Client: How does a helical minibinder grip a surface that mixes greasy loops, exposed backbone and charged helical side chains? That is the problem at this site on azurin, a bacterial copper protein.

The target: MFNQQRKSIQRIIASSLLSGAITLLPQFALAADGCDIVIEATDAMTFSSKEIAVKKSCKAFNITLKHVGKLGKNIMGHNLVIAKEADQKAVLEDGSKAGTANEYLKPNDTRVVAYTKLIGGGEQAATQLTLAKLDTKANYVFFCSFPGHAFMMKGVVKFI

The starting binder: NELRAIRALERKMRRAFREARREIRENERESRRLDRAGSTREERRRRQHKREAQKYDFRQGQRFYRPLLRIAQ

This is the structural model for those sequences.
């Protein structure tokens, strides 16, 4: 009576272990090799890089912005905005007019090909650059649109 | 903590505006030198767009921060 229950329990445990391996397979998160970057932004008005190198094989390129400072969004807010170099001034002008309520970007600005929300110290945000939407003949730049930040917080997008 | 953060902001912003002024002047001088050396029309336009964006952004930064930091000029 006592020994027969122990044998039955051992069979059930062995079957359960085989089932557990299947639940790990669906984690095909798009951790694409070399199709992502982390950019840090600081209280000193800097990006951690002056270049974003995008492989042409990436259909989508993931960008994470981390604000590693302590200052709040209203004083030292950062976003990361991507547009053509020729459009940067107009994006900045319309962003300034859009003001704090629109996080310094014109709503639905078609010149902006990717952007993050505005963040403060200790926060992060993400965006995705979709390569099919780009003009491959154009020069693309990234910058922060917070007033007065783009002269320090700027860089180039390179397709490699 | 808050007072220290405000003082740190003031130092960082003053440094940033000095850097910006220097970069703007350097780009203006470099652009004039390249124009004299024979730039294409497209190269001149591209440099002009960059300078105009920098000057606009510098002015907006001064306008935004001046009331908070008492930055002269």
């Amino acid at each position: 009576m006592f020994n027969q229950q122990r044998k039955s329990i051992q069979r059930i445990i062995a079957s359960s272990l085989l089932s557990g391996a299947i639940t790990l397979l669906p984690q095909f998160a798009l951790a694409a090799d070399g199709c992502d970057i982390v950019i840090e932004a600081t209280d000193a008005m800097t990006f951690s890089s002056k270049e974003i190198a995008v492989k042409k094989s990436c259909k989508a390129f993931n960008i994470t912005l981390k604000h590693v400072g302590k200052l709040g969004k209203n004083i030292m807010g950062h976003n990361l905005v991507i547009a053509k170099e020729a459009d940067q001034k107009a994006v900045l002008e319309d962003g300034s007019k859009a003001g704090t309520a629109n996080e310094y970007l014109k709503p639905n600005d078609t010149r902006v090909v990717a952007y993050t929300k505005l963040i403060g110290g200790g926060e992060q945000a993400a965006t995705q650059l979709t390569l099919a939407k780009l003009d491959t003949k154009a020069n693309y730049v990234f910058f922060c649109s917070f007033p007065g930040h783009a002269f320090m917080m700027k860089g180039v997008v390179k397709f490699i | 903590n808050e007072l220290r953060a405000i003082r740190a902001l003031e130092r960082k912003m003053r440094r940033a505006f000095r850097e910006a002024r220097r970069e703007i002047r350097e780009n203006e001088r470099e652009s004039r030198r390249l124009d004299r050396a024979g730039s294409t029309r497209e190269e001149r336009r591209r440099r002009q767009h960059k300078r105009e964006a920098q000057k606009y952004d510098f002015r907006q930064g001064q306008r935004f921060y001046r009331p908070l930091l008492r930055i002269a000029q």

Consultant: It has to cover nonpolar surface while giving any polar group it buries a partner in place of water. Every structure and outcome we discuss is a model's prediction, with no experiment behind it. Each candidate is compared with the baseline, the best design so far.

Client: What does K50R, in the binder's second helix, do?

Consultant: It is predicted to boost binding, and becomes the baseline. Lys50 only rests against target Glu85, whereas Arg50 forms a salt bridge with it, plausibly because its broad guanidinium group pairs well with a carboxylate. The helix also gains packing against target Ala86, Gln88 and Lys89.

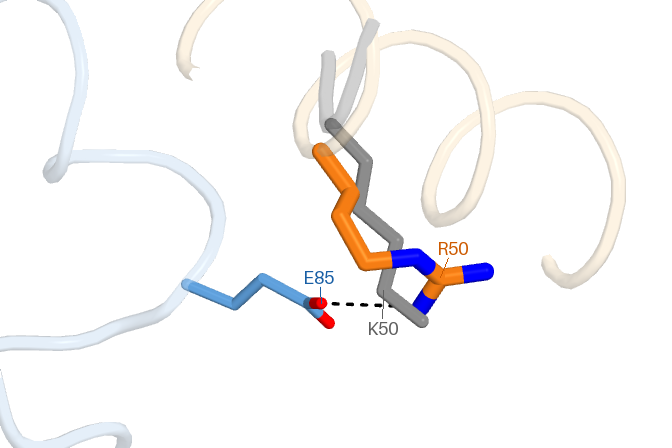
K50R beside target Glu85, with the old side chain gray, the new one orange and the target blue. These views use one predicted model apiece and draw its polar contacts as dashes; some don't hold up in repeat predictions, and the text doesn't count them.

Client: And D57N with Q60S, further along that helix?

Consultant: Predicted affinity is essentially unchanged, so the baseline stays. Binder Asp57 hydrogen-bonds to the target backbone from Gly148 through Phe151. Asn57 bonds to target Gln88 instead, while Ser60 picks up the Gly148 backbone. The binder shifts, gaining contacts with target Ala44 and Met152 but losing its Glu23 salt bridge to target Lys154. Gains and losses may cancel.

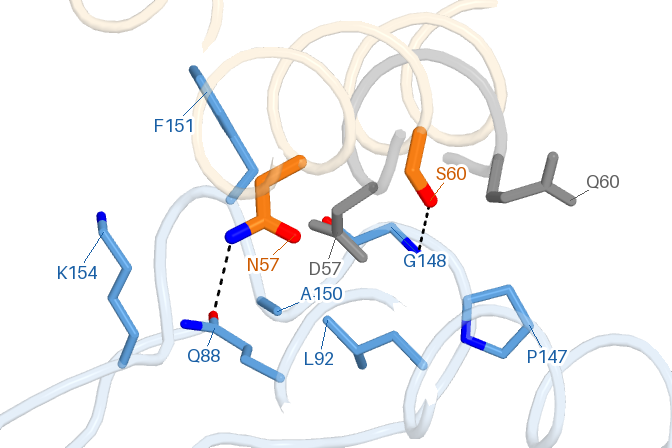
D57N and Q60S, with target Gln88, Gly148, Ala150 and Phe151.

Client: What about K12R in the first helix, together with D57V?

Consultant: The predicted effect is strongly negative. Binder position 12 only grazes the target either way. Val57 lies against the target's Gly148 loop, but its side chain cannot make aspartate's hydrogen bonds. That seems the likelier cause, though the swaps are not separated.

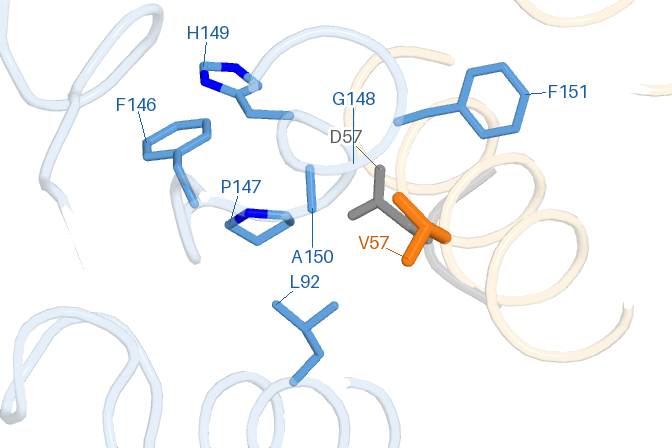
D57V with target Leu92 and the loop from Phe146 to Phe151.

Client: How does G61A, in the second helix, fare?

Consultant: Predicted affinity decreases sharply. Glycine skims target Pro147 and Gly148, while alanine presses on Gly148 and Phe151. Binder Ala16 loses target Met45, and binder Glu23 loses its salt bridge. Perhaps even one methyl group changes how the helices sit on this loop.

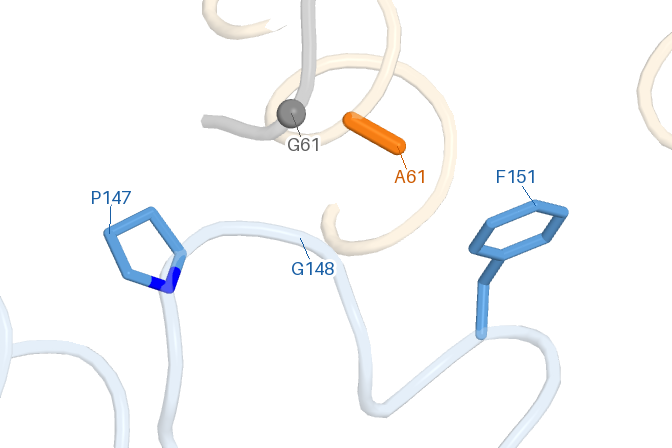
G61A near target Pro147, Gly148 and Phe151.

Client: And A16E, in the first helix?

Consultant: It is predicted to diminish binding greatly. Ala16 sits against target Met45, whereas Glu16 meets target Met152 in a shifted pose, and binder Glu23 and Ile24 lose contacts. A larger, charged side chain probably suits this methionine patch poorly.

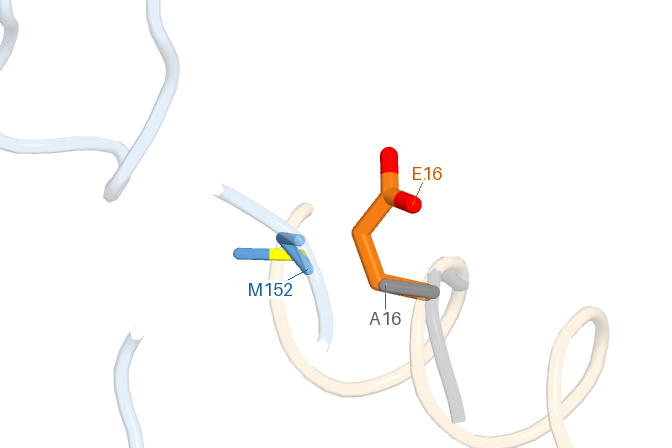
A16E by target Met152, with the old binder laid onto the new pose.

Client: What happens with R4A, near the binder's N-terminus?

Consultant: The predicted effect is neutral, and the swap is not kept. Neither side chain makes lasting contact with the target.

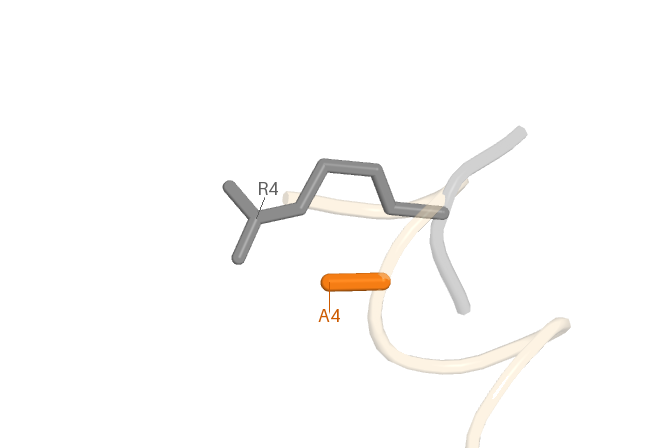
R4A, with no target residue close enough to draw.

Client: Suppose D57N is paired with Q60Y.

Consultant: Predicted affinity stays about level, and so the baseline stands. The binder adopts a different pose: Asn57 lies against target Phe151 and Lys154 without aspartate's backbone bonds. Tyr60, replacing a barely engaged glutamine, covers target Leu92, Ala150 and Phe151 and bonds to the Gly148 backbone, which may compensate.

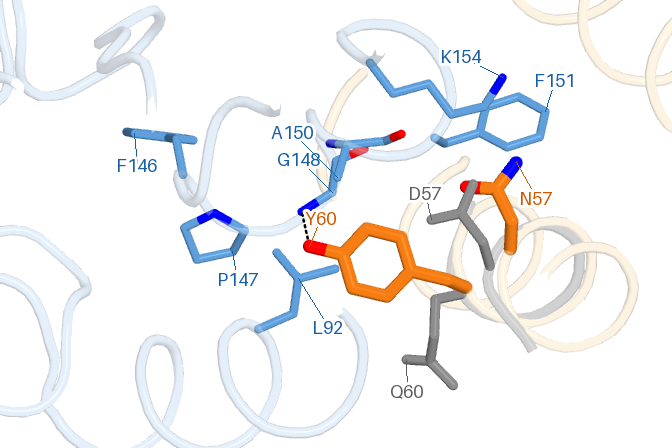
D57N and Q60Y with target Leu92, Gly148, Phe151 and Lys154, the old binder laid onto the new pose.

Client: What about shortening an acid in each helix, with E19D and E52D?

Consultant: No real change in binding is predicted, and neither is retained. Binder position 19 loses its faint touch on target Phe151 and Met152, while position 52 still just brushes target Lys89. These marginal contacts seem to matter little.

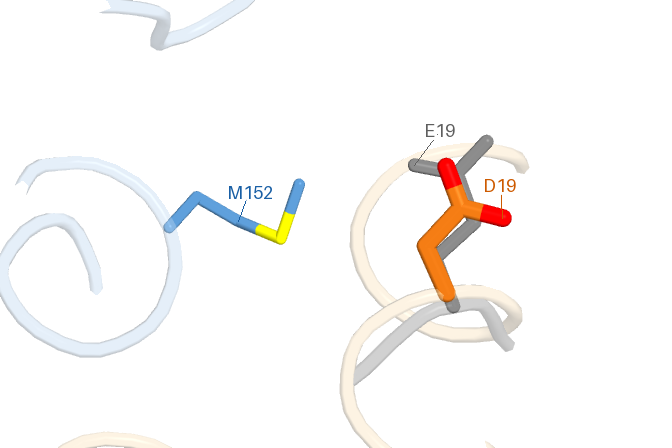
E19D near target Met152.

Client: And E2A, at the start of the first helix?

Consultant: Predicted affinity holds steady, so the baseline keeps Glu2. In this pose, neither residue consistently reaches the target.

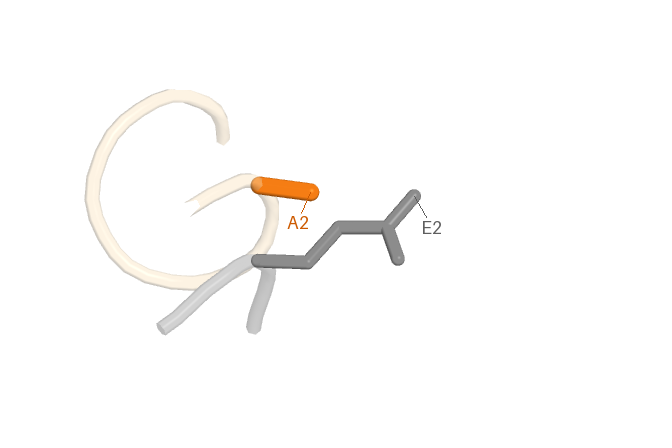
E2A, with no target residue within drawing distance.

Client: How do R50Q and D57E do together?

Consultant: Their predicted effect is negative. Gln50 trades the salt bridge to target Glu85 for a hydrogen bond. Glu57 keeps aspartate's charge but bonds only to Gly148 on the target backbone, perhaps because it is too long for the loop. Either swap could be responsible.

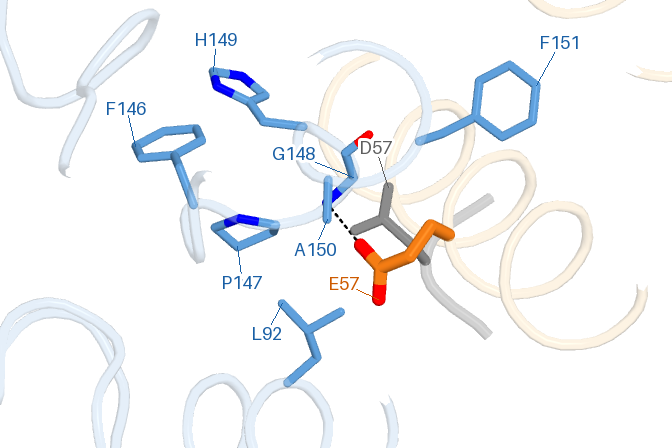
D57E with target Leu92 and residues Phe146 through Phe151.

Client: What of Y56W with Y65E, both in the second helix?

Consultant: Predicted affinity decreases steeply. Trp56 still covers target Lys89, Leu92 and Glu93, but lacks tyrosine's hydrogen bond to Ser96. Glu65 keeps a bond to target His149 and meets Met45, yet gives up the Ile75 backbone bond and the Phe146 packing. The pose also shifts, so the cost cannot be assigned to one tyrosine.

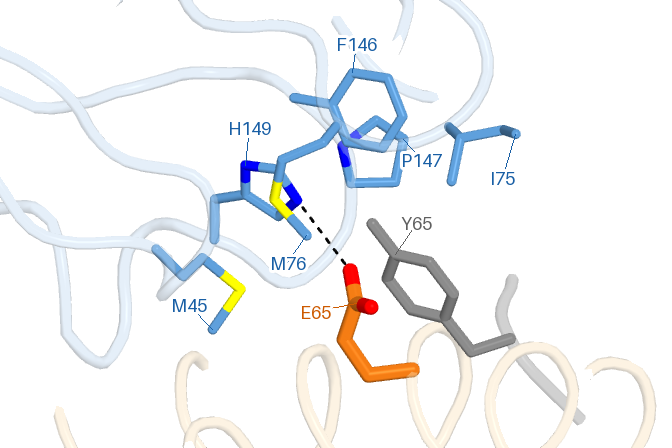
Y65E among target Met45, Ile75, Phe146 and His149.

Client: And K12N with F64L, one in each helix?

Consultant: This candidate is predicted to diminish binding. Asn12 gains a bond to the backbone of target Asp43 and touches Ala44. However, binder Phe64 spans target Phe146 and Pro147, while leucine reaches only Phe146. Aromatic rings stack well on proline, so that loss may outweigh the gain.

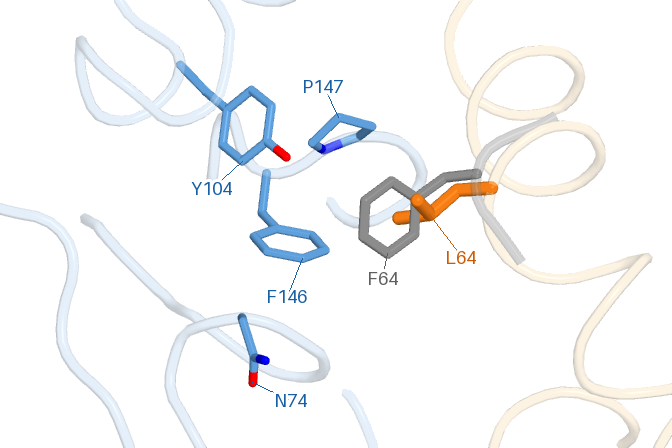
F64L with target Asn74, Tyr104, Phe146 and Pro147.

Client: What does Q60K do alone?

Consultant: Its predicted effect is markedly negative. Lys60 bonds to target Ser96 and lies along Pro147 and Gly148, all of which glutamine hardly touches, so the local contacts do not explain it. Elsewhere, the first helix loses packing on target Met45 and Phe151, which may contribute.

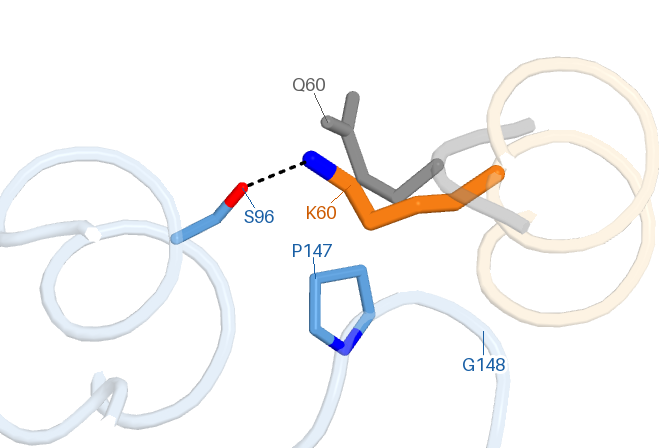
Q60K beside target Ser96, Pro147 and Gly148.

Client: How about D57N with Q62K, also in the second helix?

Consultant: Predicted affinity increases, and both swaps enter the baseline. Asn57 again exchanges the backbone bonds for one to target Gln88, and rests on Ala150 and Phe151. The binder shifts, losing its Glu23 salt bridge while its first helix gains contacts with target Leu71, Ala44 and Met152. Binder position 62 has no stable contact before or after. Since the other D57N candidates come out neutral, contacts alone do not explain this pair's advantage.

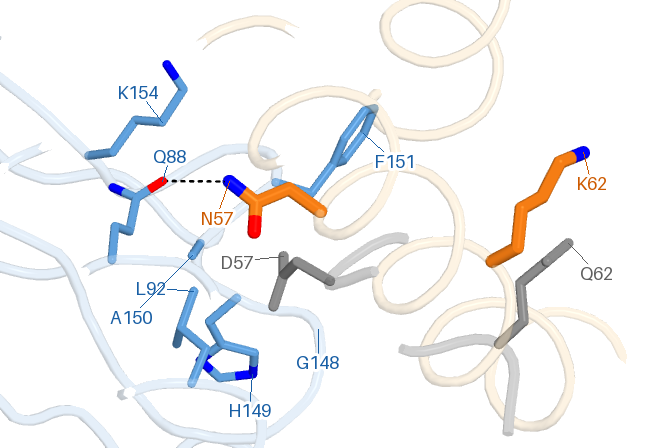
D57N and Q62K, with target Gln88, Ala150, Phe151 and Lys154.

Client: What if two charges are reversed, with R50E and E52K?

Consultant: That is predicted to diminish binding severely. No reliable pose emerges, so the new contacts are unknown. Repulsion is a reasonable guess: glutamate replaces the arginine paired with target Glu85, and lysine replaces the acid near target Lys89.

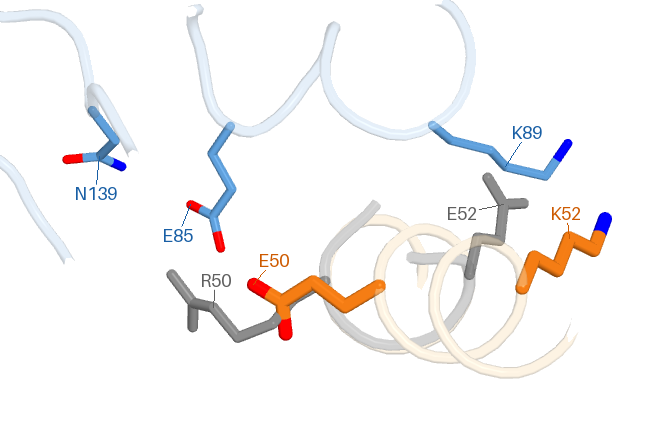
R50E and E52K, with target Glu85, Lys89 and Asn139.

Client: And A53L, in the same stretch of helix?

Consultant: Predicted affinity decreases. Leucine fills in against target Gln88 and Lys89, which alanine only skims, but binder Asn57 loses its hydrogen bond to Gln88. The added bulk may disturb that pairing.

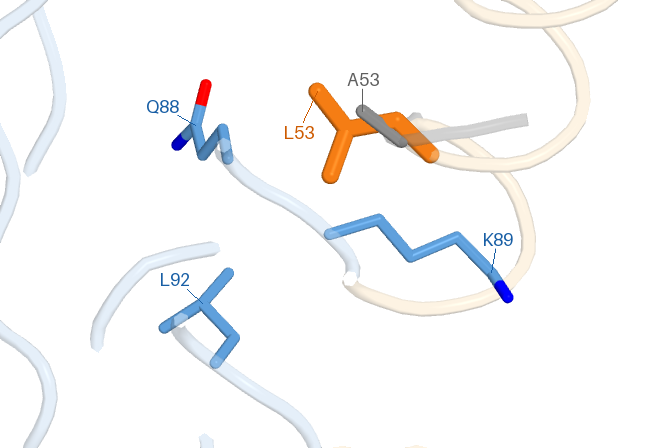
A53L beside target Gln88, Lys89 and Leu92.

Client: What about A5I in the first helix, with R45Q in the second?

Consultant: The predicted effect is positive, and both are kept. Ala5 has no steady partner, whereas Ile5 reaches target Asp43 and Leu71. Binder position 45 stays off the interface either way. The added nonpolar packing is the likelier explanation, though no candidate isolates it.

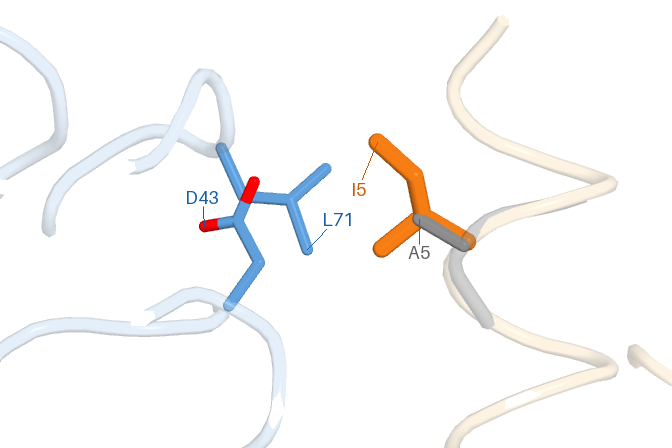
A5I with target Asp43 and Leu71.

Client: Which design is best overall?

Consultant: That one, which carries A5I, R45Q, K50R, D57N and Q62K. It is predicted to bind far better than the starting design, with a confidently modelled interface.

Its sequence: NELRIIRALERKMRRAFREARREIRENERESRRLDRAGSTREERQRRQHRREAQKYNFRQGKRFYRPLLRIAQ

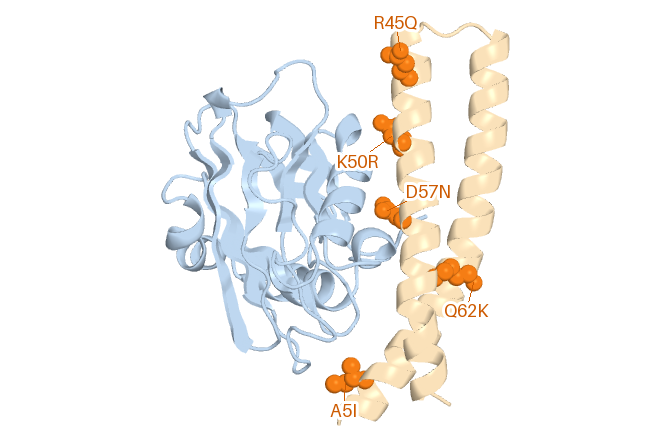
The final complex, with the target pale blue, the binder pale orange and side chains that differ from the start as orange spheres.

Client: So what does this target want from a binder?

Consultant: The predictions favor a largely nonpolar face against the target's loops. Binder Ile5 meets target Asp43 and Leu71, Leu9 meets Ala44, and Met13 meets Met45 and Met152. Binder Ala16, Phe17, Ala20 and Phe58 surround target Phe151, while aromatic Phe64 covers target Met45, Phe146 and His149.

Against the target's helical region, they favor matched polar groups: binder Arg50 for Glu85, Asn57 for Gln88, and Tyr56 lying along Lys89, Leu92 and Glu93. Aspartate also serves at binder position 57, by bonding to the loop backbone.

On the binder, they disfavor glutamate at 16, leucine at 53, lysine at 60 and even alanine at 61. Paired swaps suggest, less firmly, avoiding valine or glutamate at 57, loss of the positive charge at 50, and loss of the rings at 64 or 65. Extra local contact is no assurance of higher predicted affinity when contacts elsewhere are lost.